Mutating a minibinder against a Phd/YefM family antitoxin

The target was a type II toxin-antitoxin system Phd/YefM family antitoxin from Gammaproteobacteria.

Target sequence: MQTVNSVDAKNSFGKVVMKAQSEPVCISKNGQAVAVMMSMDEYESIQSLREQLLHQRLDKALDDVQAGRVRDGLEVHEDMRKKYFNGQV

Starting binder: MKYTRQQIKDKLEGLLADYAPIEGNVPDGSLEEIMEYLIDELGVEDKDVLEEIFEMIFEKLDVEDKEEKFERIHDLAEEIADIVEEALQ

Co-folded model of the target and the binder:
């Protein structure tokens, strides 16, 4: 990943945008990484992976139910209400 | 605040996916993990706020259609993040 300081990024913005189309560009300020510029294609790919991982977590919940690693939801709600709210409303 | 709104939303999406009820059953410990995040990591202290969030989670995720459940996870995470952000300001 290439690094460009904020002054150079400002002065050559169009060039930095074009570089970001092929690989992410790190923007630094005072020697510290503060931002990343990336293509919309790269951004969308990352979001798609996030959604895939979230689907996998939901699928794992289904596997837990099928394997019997579960509790009755009404019972859990009642127990948690007692634990955190003393059974009071 | 220690976390950005987006970081809170992203974390909640994962925890809600772990919890999401299937035929009235939930994975063991999943709802408690959500409450521990709100209390211990985010520092939400107002019991009325915590109870509001707790009831929203119970009420809104008990749907059988997987795609509708996924959409509700996103919407609920955003709504809870808004509530938390306001409570902690």
């Amino acid at each position: 990943m290439q690094t460009v300081n904020s002054v150079d990024a400002k002065n050559s913005f169009g060039k930095v945008v074009m570089k970001a189309q092929s690989e992410p560009v790190c923007i630094s300020k005072n020697g510290q990484a503060v931002a990343v510029m990336m293509s919309m294609d790269e951004y969308e790919s990352i979001q798609s992976l996030r959604e895939q991982l979230l689907h996998q977590r939901l699928d794992k919940a289904l596997d837990d139910v099928q394997a019997g690693r579960v509790r009755d939801g009404l019972e859990v709600h009642e127990d948690m209400r007692k634990k955190y709210f003393n059974g009071q409303v | 605040m220690k976390y950005t709104r987006q970081q809170i939303k992203d974390k909640l999406e994962g925890l809600l996916a772990d919890y999401a009820p299937i035929e009235g059953n939930v994975p063991d410990g999943s709802l408690e993990e959500i409450m521990e995040y709100l209390i211990d990591e985010l520092g939400v202290e107002d019991k009325d706020v915590l109870e509001e969030i707790f009831e929203m989670i119970f009420e809104k995720l008990d749907v059988e259609d997987k795609e509708e459940k996924f959409e509700r996870i996103h919407d609920l995470a955003e709504e809870i993040a808004d509530i938390v952000e306001e409570a902690l300001q």

Every structure and every effect on binding here came from a computer model's assessment of the interface, not from measurement.

The first design changed the binder's phenylalanine 70 to leucine. In helix 4, the phenylalanine had rested against the target's Glu51, Leu54 and His55. Computed binding went up, and this design became the incumbent, the best so far and the base for further mutations. Leu70 kept Leu54 and His55 but traded Glu51 for Leu58. A branched aliphatic side chain probably fitted these target leucines better than a flat ring did.

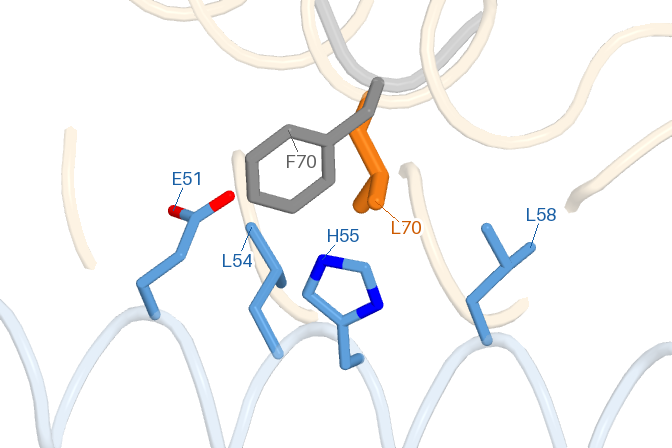
Phenylalanine 70 to leucine beside Glu51, Leu54, His55 and Leu58, with the old side chain gray, the new one orange and target residues blue. In every panel, a dashed line is a polar contact in that particular model; some don't hold up in repeat predictions, and the text doesn't count them.

Next came aspartate 48 to glutamate in the binder's helix 3, where the aspartate had no consistent contact with the target. Computed binding held level, and the incumbent stayed. Glutamate did not engage the target either, so the same charge on a longer arm apparently made little difference.

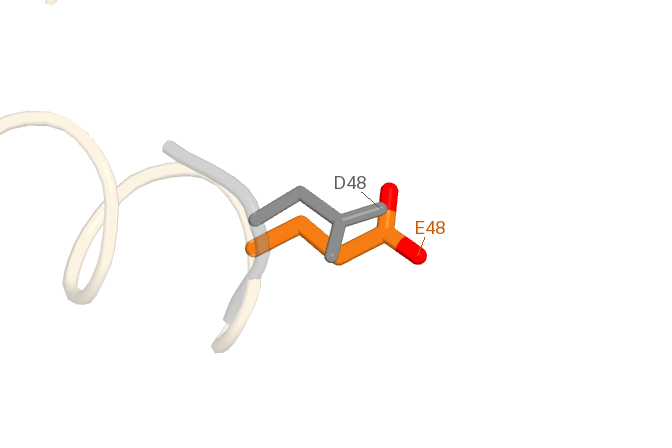
Aspartate 48 to glutamate, with no target residue near enough to draw.

Isoleucine 22 to asparagine altered a binder loop residue that leaned on the target's Leu62 and Val65. Computed binding was about the same, so the mutation was not kept. Asn22 made no stable contact, and some packing elsewhere disappeared too. The contacts do not explain why these losses were tolerated.

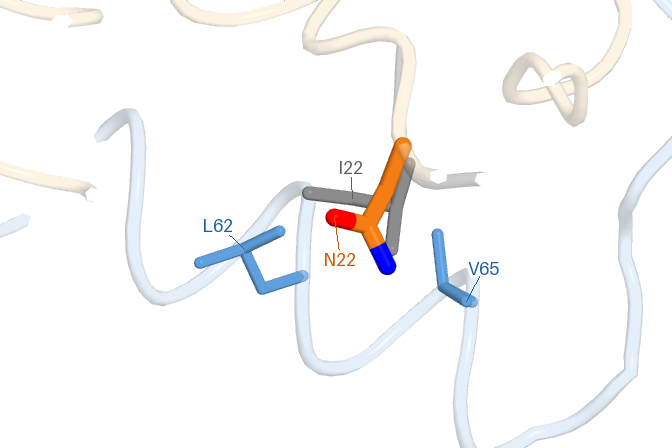
Isoleucine 22 to asparagine near the target's Leu62 and Val65.

One design paired lysine 47 to methionine, in binder helix 3, with isoleucine 73 to methionine, in helix 4. The lysine had grazed the target's Tyr84 and Phe85, and the isoleucine had only brushed its Leu54. The pair left computed binding unchanged and was set aside. Met47 settled against both aromatic rings, while Met73 just reached the target's Leu58.

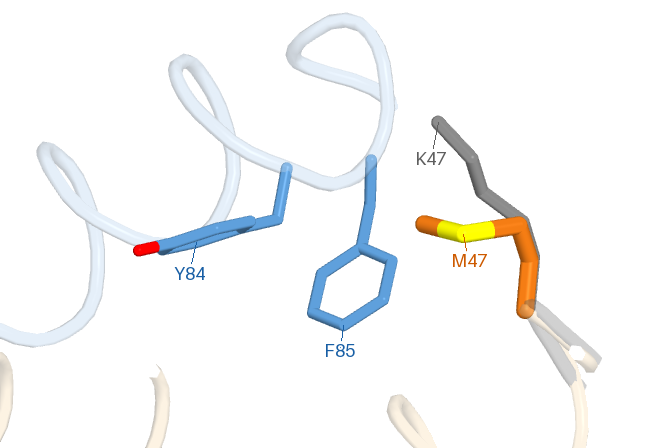
Lysine 47 to methionine beside the target's Tyr84 and Phe85.

Lysine 47 to tyrosine, made alone, revisited the binder's light contact with the target's Tyr84 and Phe85. Computed binding did not shift, and lysine remained. The tyrosine packed against both rings, as methionine had, which suggested that extra coverage from this position was worth little.

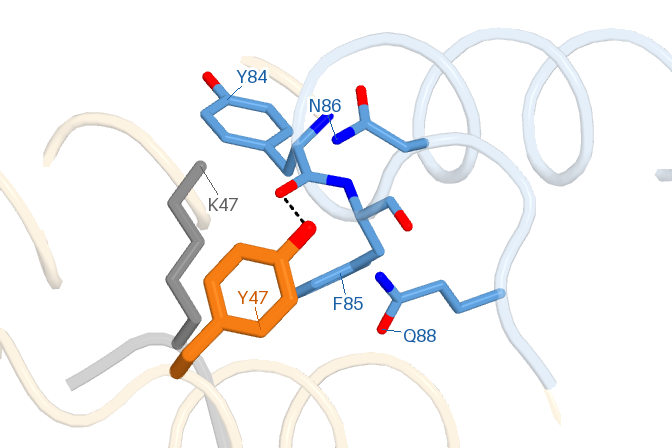
Lysine 47 to tyrosine near the target's Tyr84, Phe85, Asn86 and Gln88.

In the binder's short strand, asparagine 25 to isoleucine replaced a residue lying against the target's Val70. The incumbent stood, with no real difference in computed binding. Ile25 touched the same valine. The strand paired with the target through neighbouring backbone hydrogen bonds, which may explain why this side chain mattered little.

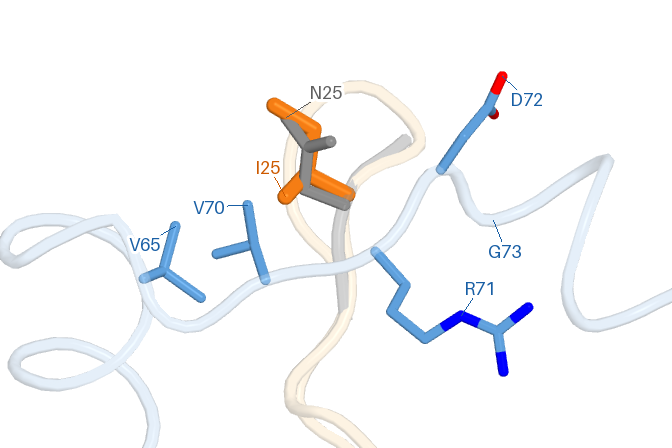
Asparagine 25 to isoleucine near the target's Val65, Val70, Arg71, Asp72 and Gly73.

Phenylalanine 54 to valine removed a large ring from binder helix 3, where it had touched the target's His77, Met80, Arg81 and Phe85. Computed binding stayed where it was, and valine was not adopted. Val54 retained only His77, while the binder's Lys47 came to rest on Phe85. For all its contacts, the ring appeared to give little net benefit.

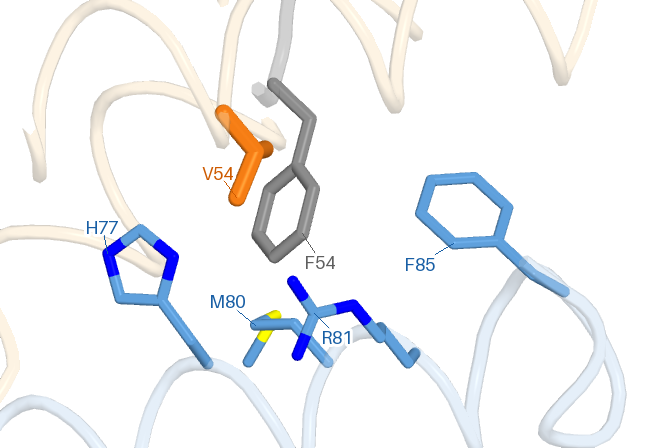
Phenylalanine 54 to valine facing the target's His77, Met80, Arg81 and Phe85.

A turn farther along that binder helix, phenylalanine 58 to serine replaced a ring lying on the target's Leu74 and His77. There was no appreciable change in computed binding, so the incumbent remained. Ser58 lost Leu74 and scarcely reached His77, implying that this ring was also dispensable.

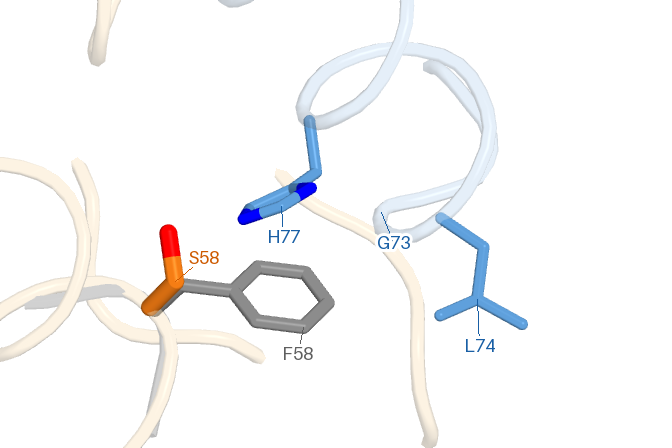
Phenylalanine 58 to serine near the target's Gly73, Leu74 and His77.

Glutamate 32 to glutamine neutralized a residue in binder helix 2 that sat against the target's Met80. Computed binding was flat, and the glutamate stayed. Glutamine, similar in shape, packed on the same methionine, so that contact probably did not depend on charge.

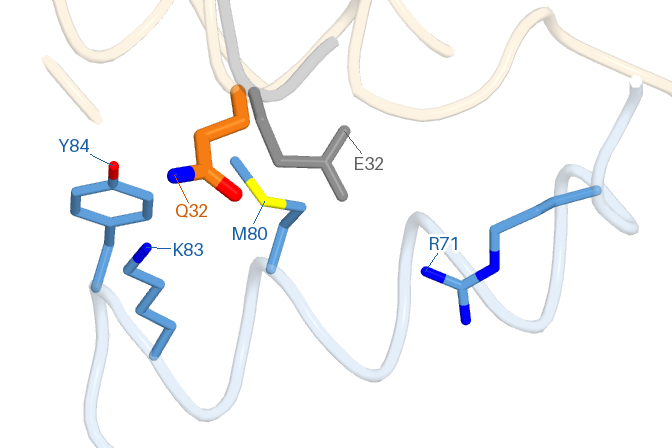
Glutamate 32 to glutamine near the target's Arg71, Met80, Lys83 and Tyr84.

Alanine 17 to leucine, in binder helix 1, came together with leucine 31 to tyrosine, in helix 2. The alanine had nestled against the target's Leu54 and Leu58, and the leucine against its Val76 and Met80. Down went computed binding, and both were discarded. Each new residue kept the old partners, and Leu17 also reached the target's Arg57, but the binder's Glu13, Pro27 and Phe58 each lost some packing. The added bulk may have disturbed a close fit, though neither mutation could be blamed individually.

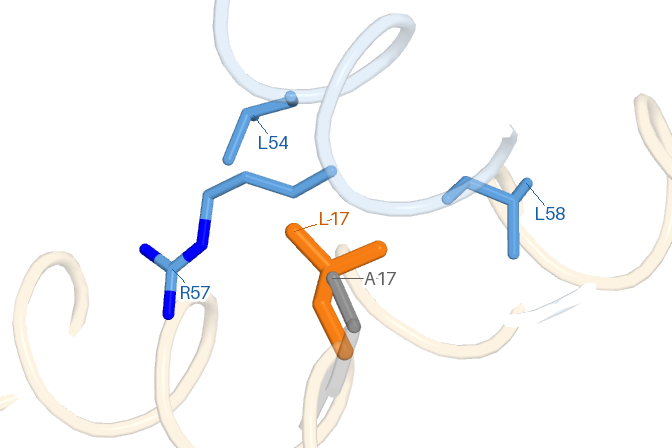
Alanine 17 to leucine beside the target's Leu54, Arg57 and Leu58.

Leucine 70 to asparagine put an amide where the binder had packed against the target's Leu54, His55 and Leu58. Computed binding went down, so leucine was retained. Asn70 formed a hydrogen bond to the target's Glu51 but gave up the leucine's packing. That bond was probably poor compensation for leaving a greasy patch less covered.

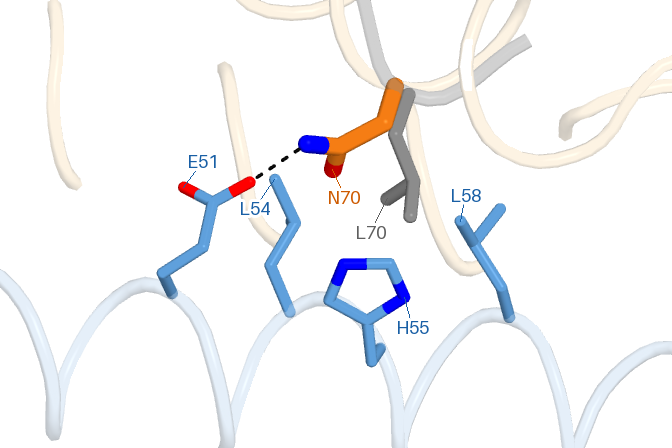
Leucine 70 to asparagine among the target's Glu51, Leu54, His55 and Leu58.

Another design combined the binder's alanine 17 to aspartate with glutamate 36 to tryptophan. The alanine lay on the target's Leu54 and Leu58, while the glutamate, in helix 2, only skimmed its Tyr84. Computed binding went down sharply, and the incumbent was kept. The model could not place the binder reliably, so no new contacts could be read. Burying a carboxylate against leucines would be costly, but the bulky tryptophan could also have been responsible.

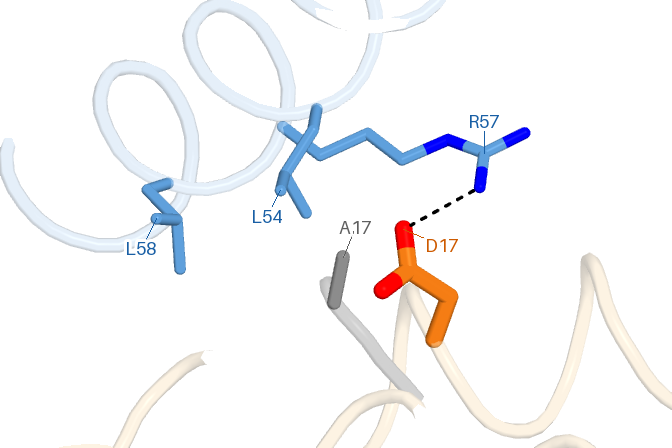
Alanine 17 to aspartate near the target's Leu54, Arg57 and Leu58.

With phenylalanine 58 to glutamine, the binder's ring on the target's Leu74 and His77 gave way to a long polar side chain. Computed binding roughly matched the incumbent's, and the mutation was dropped. Gln58 kept His77 but not Leu74. Like serine, it suggested that this position did not need an aromatic residue.

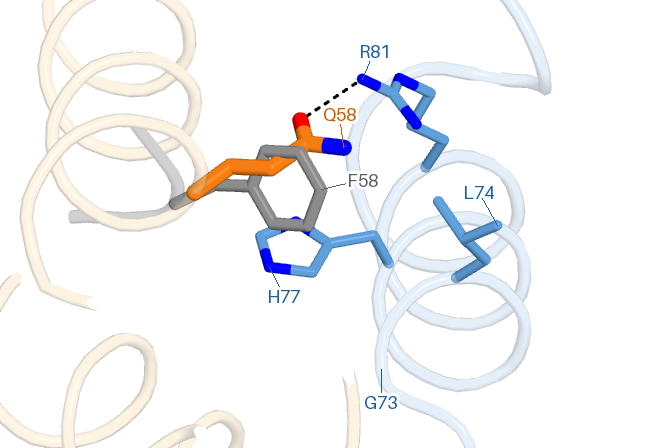
Phenylalanine 58 to glutamine near the target's Gly73, Leu74, His77 and Arg81.

Phenylalanine 54 to asparagine returned to the binder ring that contacted the target's His77, Met80, Arg81 and Phe85. This sent computed binding up, making the design the new incumbent. Asn54 hydrogen bonded to both the side chain and the backbone of His77 and still touched Phe85, which the binder's Lys47 now packed against too. Since valine had changed nothing, the gain probably came from polar pairing with the histidine rather than smaller size alone.

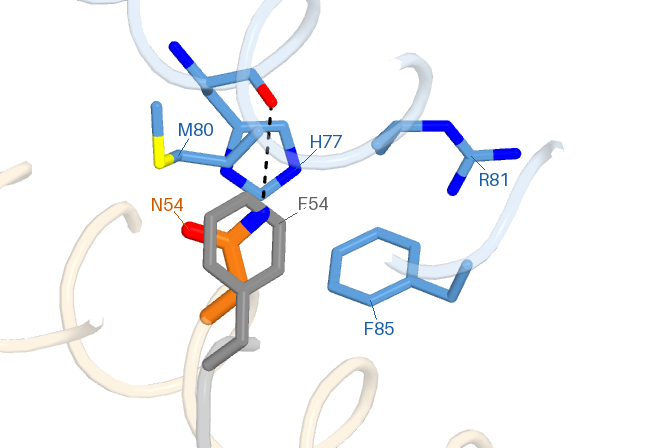
Phenylalanine 54 to asparagine facing the target's His77, Met80, Arg81 and Phe85.

On that background came isoleucine 39 to alanine, in binder helix 2, plus lysine 69 to tyrosine, in helix 4. The isoleucine had touched the target's Tyr84, and the lysine its Leu58. Computed binding went up, and both mutations were carried forward. Ala39 and Tyr69 kept those same partners, and the binder's Glu67 gained a hydrogen bond to the target's His55. A ring may have covered Leu58 better, or alanine may have left Tyr84 more room, but the two effects were never separated.

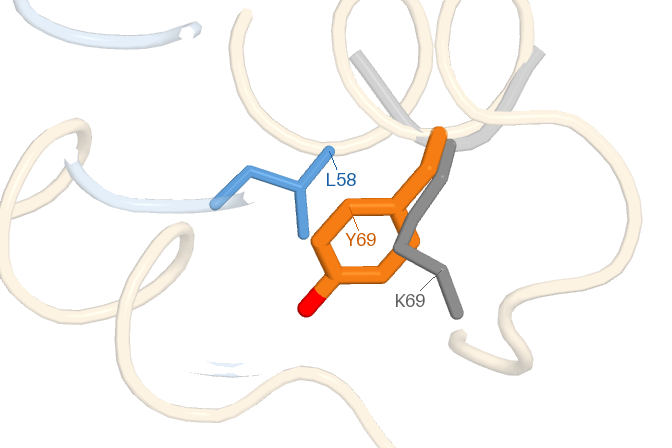
Lysine 69 to tyrosine beside the target's Leu58.

Alanine 17 to glutamate was then combined with tyrosine 69 to histidine. By now the binder's Ala17 sat in light contact with the target's Leu54, Arg57, Leu58 and Ala61, while Tyr69 lay on Leu58. The result was a steep drop in computed binding, and neither mutation was kept. No trustworthy binding arrangement emerged. The echo of the aspartate design cast suspicion on an acid at position 17, despite the nearby arginine, although histidine may have contributed.

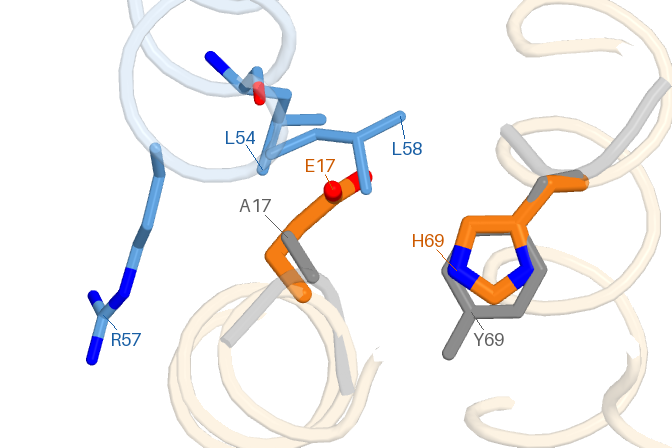
Alanine 17 to glutamate and tyrosine 69 to histidine near the target's Leu54, Arg57 and Leu58.

Tyrosine 19 to valine shortened a residue in binder helix 1 that, in the incumbent, both packed against and hydrogen bonded to the target's His77. Computed binding went down, and tyrosine stayed. Val19 had no lasting target contact, and the binder's Leu31 lost its hold on His77 and Met80. Valine probably lacked both the reach and the hydroxyl needed to engage the histidine.

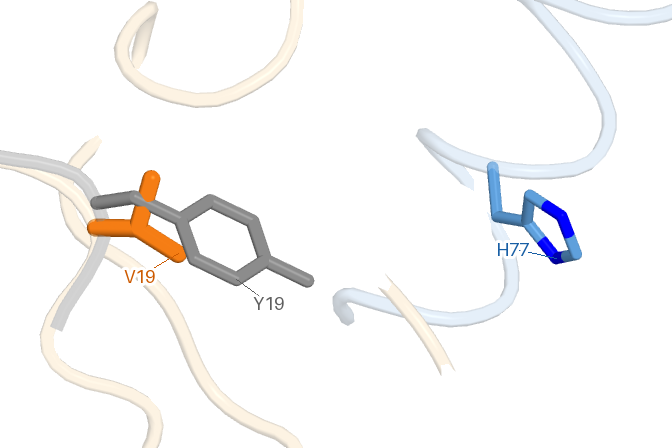
Tyrosine 19 to valine near the target's His77.

Leucine 70 to isoleucine moved the branch point of the binder side chain covering the target's Leu54, His55 and Leu58. Computed binding held steady, leaving leucine in place. Ile70 reached the same residues. Taken with phenylalanine and asparagine, this pointed to a preference for a medium aliphatic side chain, with some latitude in shape.

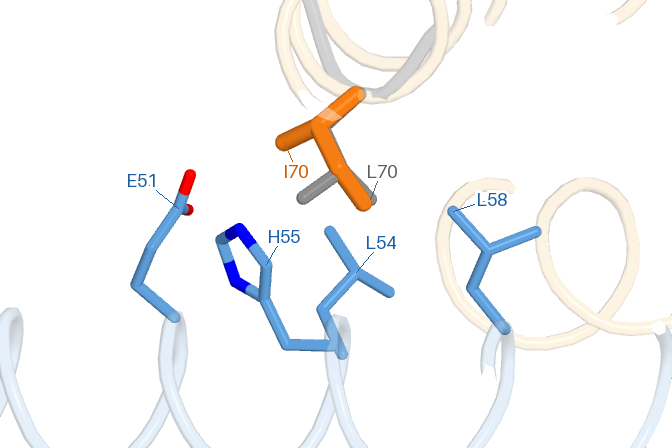
Leucine 70 to isoleucine among the target's Glu51, Leu54, His55 and Leu58.

Isoleucine 57 to phenylalanine and phenylalanine 58 to glycine changed neighbours in binder helix 3. Both old residues had touched the target's His77, and Phe58 its Leu74 as well. Together they brought computed binding down, so the incumbent stood. Phe57 found no regular partner, Gly58 hardly met His77, and the binder's Tyr19 lost its packing and hydrogen bond there. Serine and glutamine had been tolerated at 58 in an earlier incumbent, so the likelier causes were glycine loosening the helix or the new ring disturbing Tyr19.

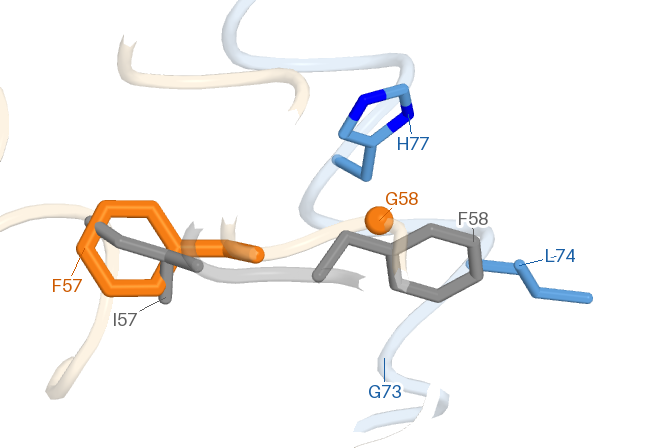
Phenylalanine 58 to glycine and isoleucine 57 to phenylalanine near the target's Gly73, Leu74 and His77.

The best design overall carried phenylalanine 70 to leucine, phenylalanine 54 to asparagine, isoleucine 39 to alanine and lysine 69 to tyrosine. Its computed binding was far above the starting binder's, and its interface was predicted with confidence.

Final binder: MKYTRQQIKDKLEGLLADYAPIEGNVPDGSLEEIMEYLADELGVEDKDVLEEINEMIFEKLDVEDKEEYLERIHDLAEEIADIVEEALQ

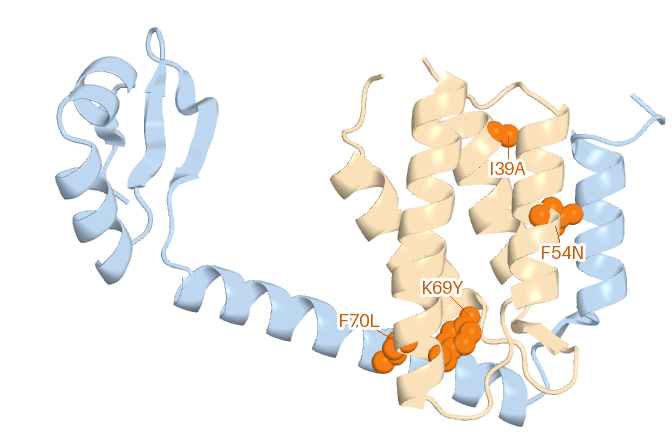
The whole final complex, with the target pale blue, the binder pale orange and side chains that differ from the start as orange spheres.

The predictions favored different chemistry at two parts of this target. Over its Leu54, His55 and Leu58, they favored leucine or isoleucine at binder position 70, with Ala17 kept small and nonpolar. Around its His77, they favored hydrogen bonding partners, namely the binder's Asn54 and Tyr19. The binder's Tyr69, on the target's Leu58, and Ala39, on its Tyr84, were supported only as a pair.

Other contacts were present in both the starting and final models but were never directly tested. The binder's Asp10 and Asp18 formed salt bridges with the target's Arg50 and Arg57, and its Lys66 with Asp59. The backbone of binder residues 24, 26 and 28 paired with the target's Gly73, Arg71 and Arg69. Binder positions 22, 25, 32, 47, 48 and 58 tolerated the single substitutions tried.

The predictions argued against asparagine at binder position 70 and valine at 19. With less certainty, because these came in paired mutations, they also disfavored acidic or larger residues at 17, and phenylalanine at 57 together with glycine at 58. What they favored was well-fitted hydrophobic cover for the target's leucine patch and polar partners for its His77.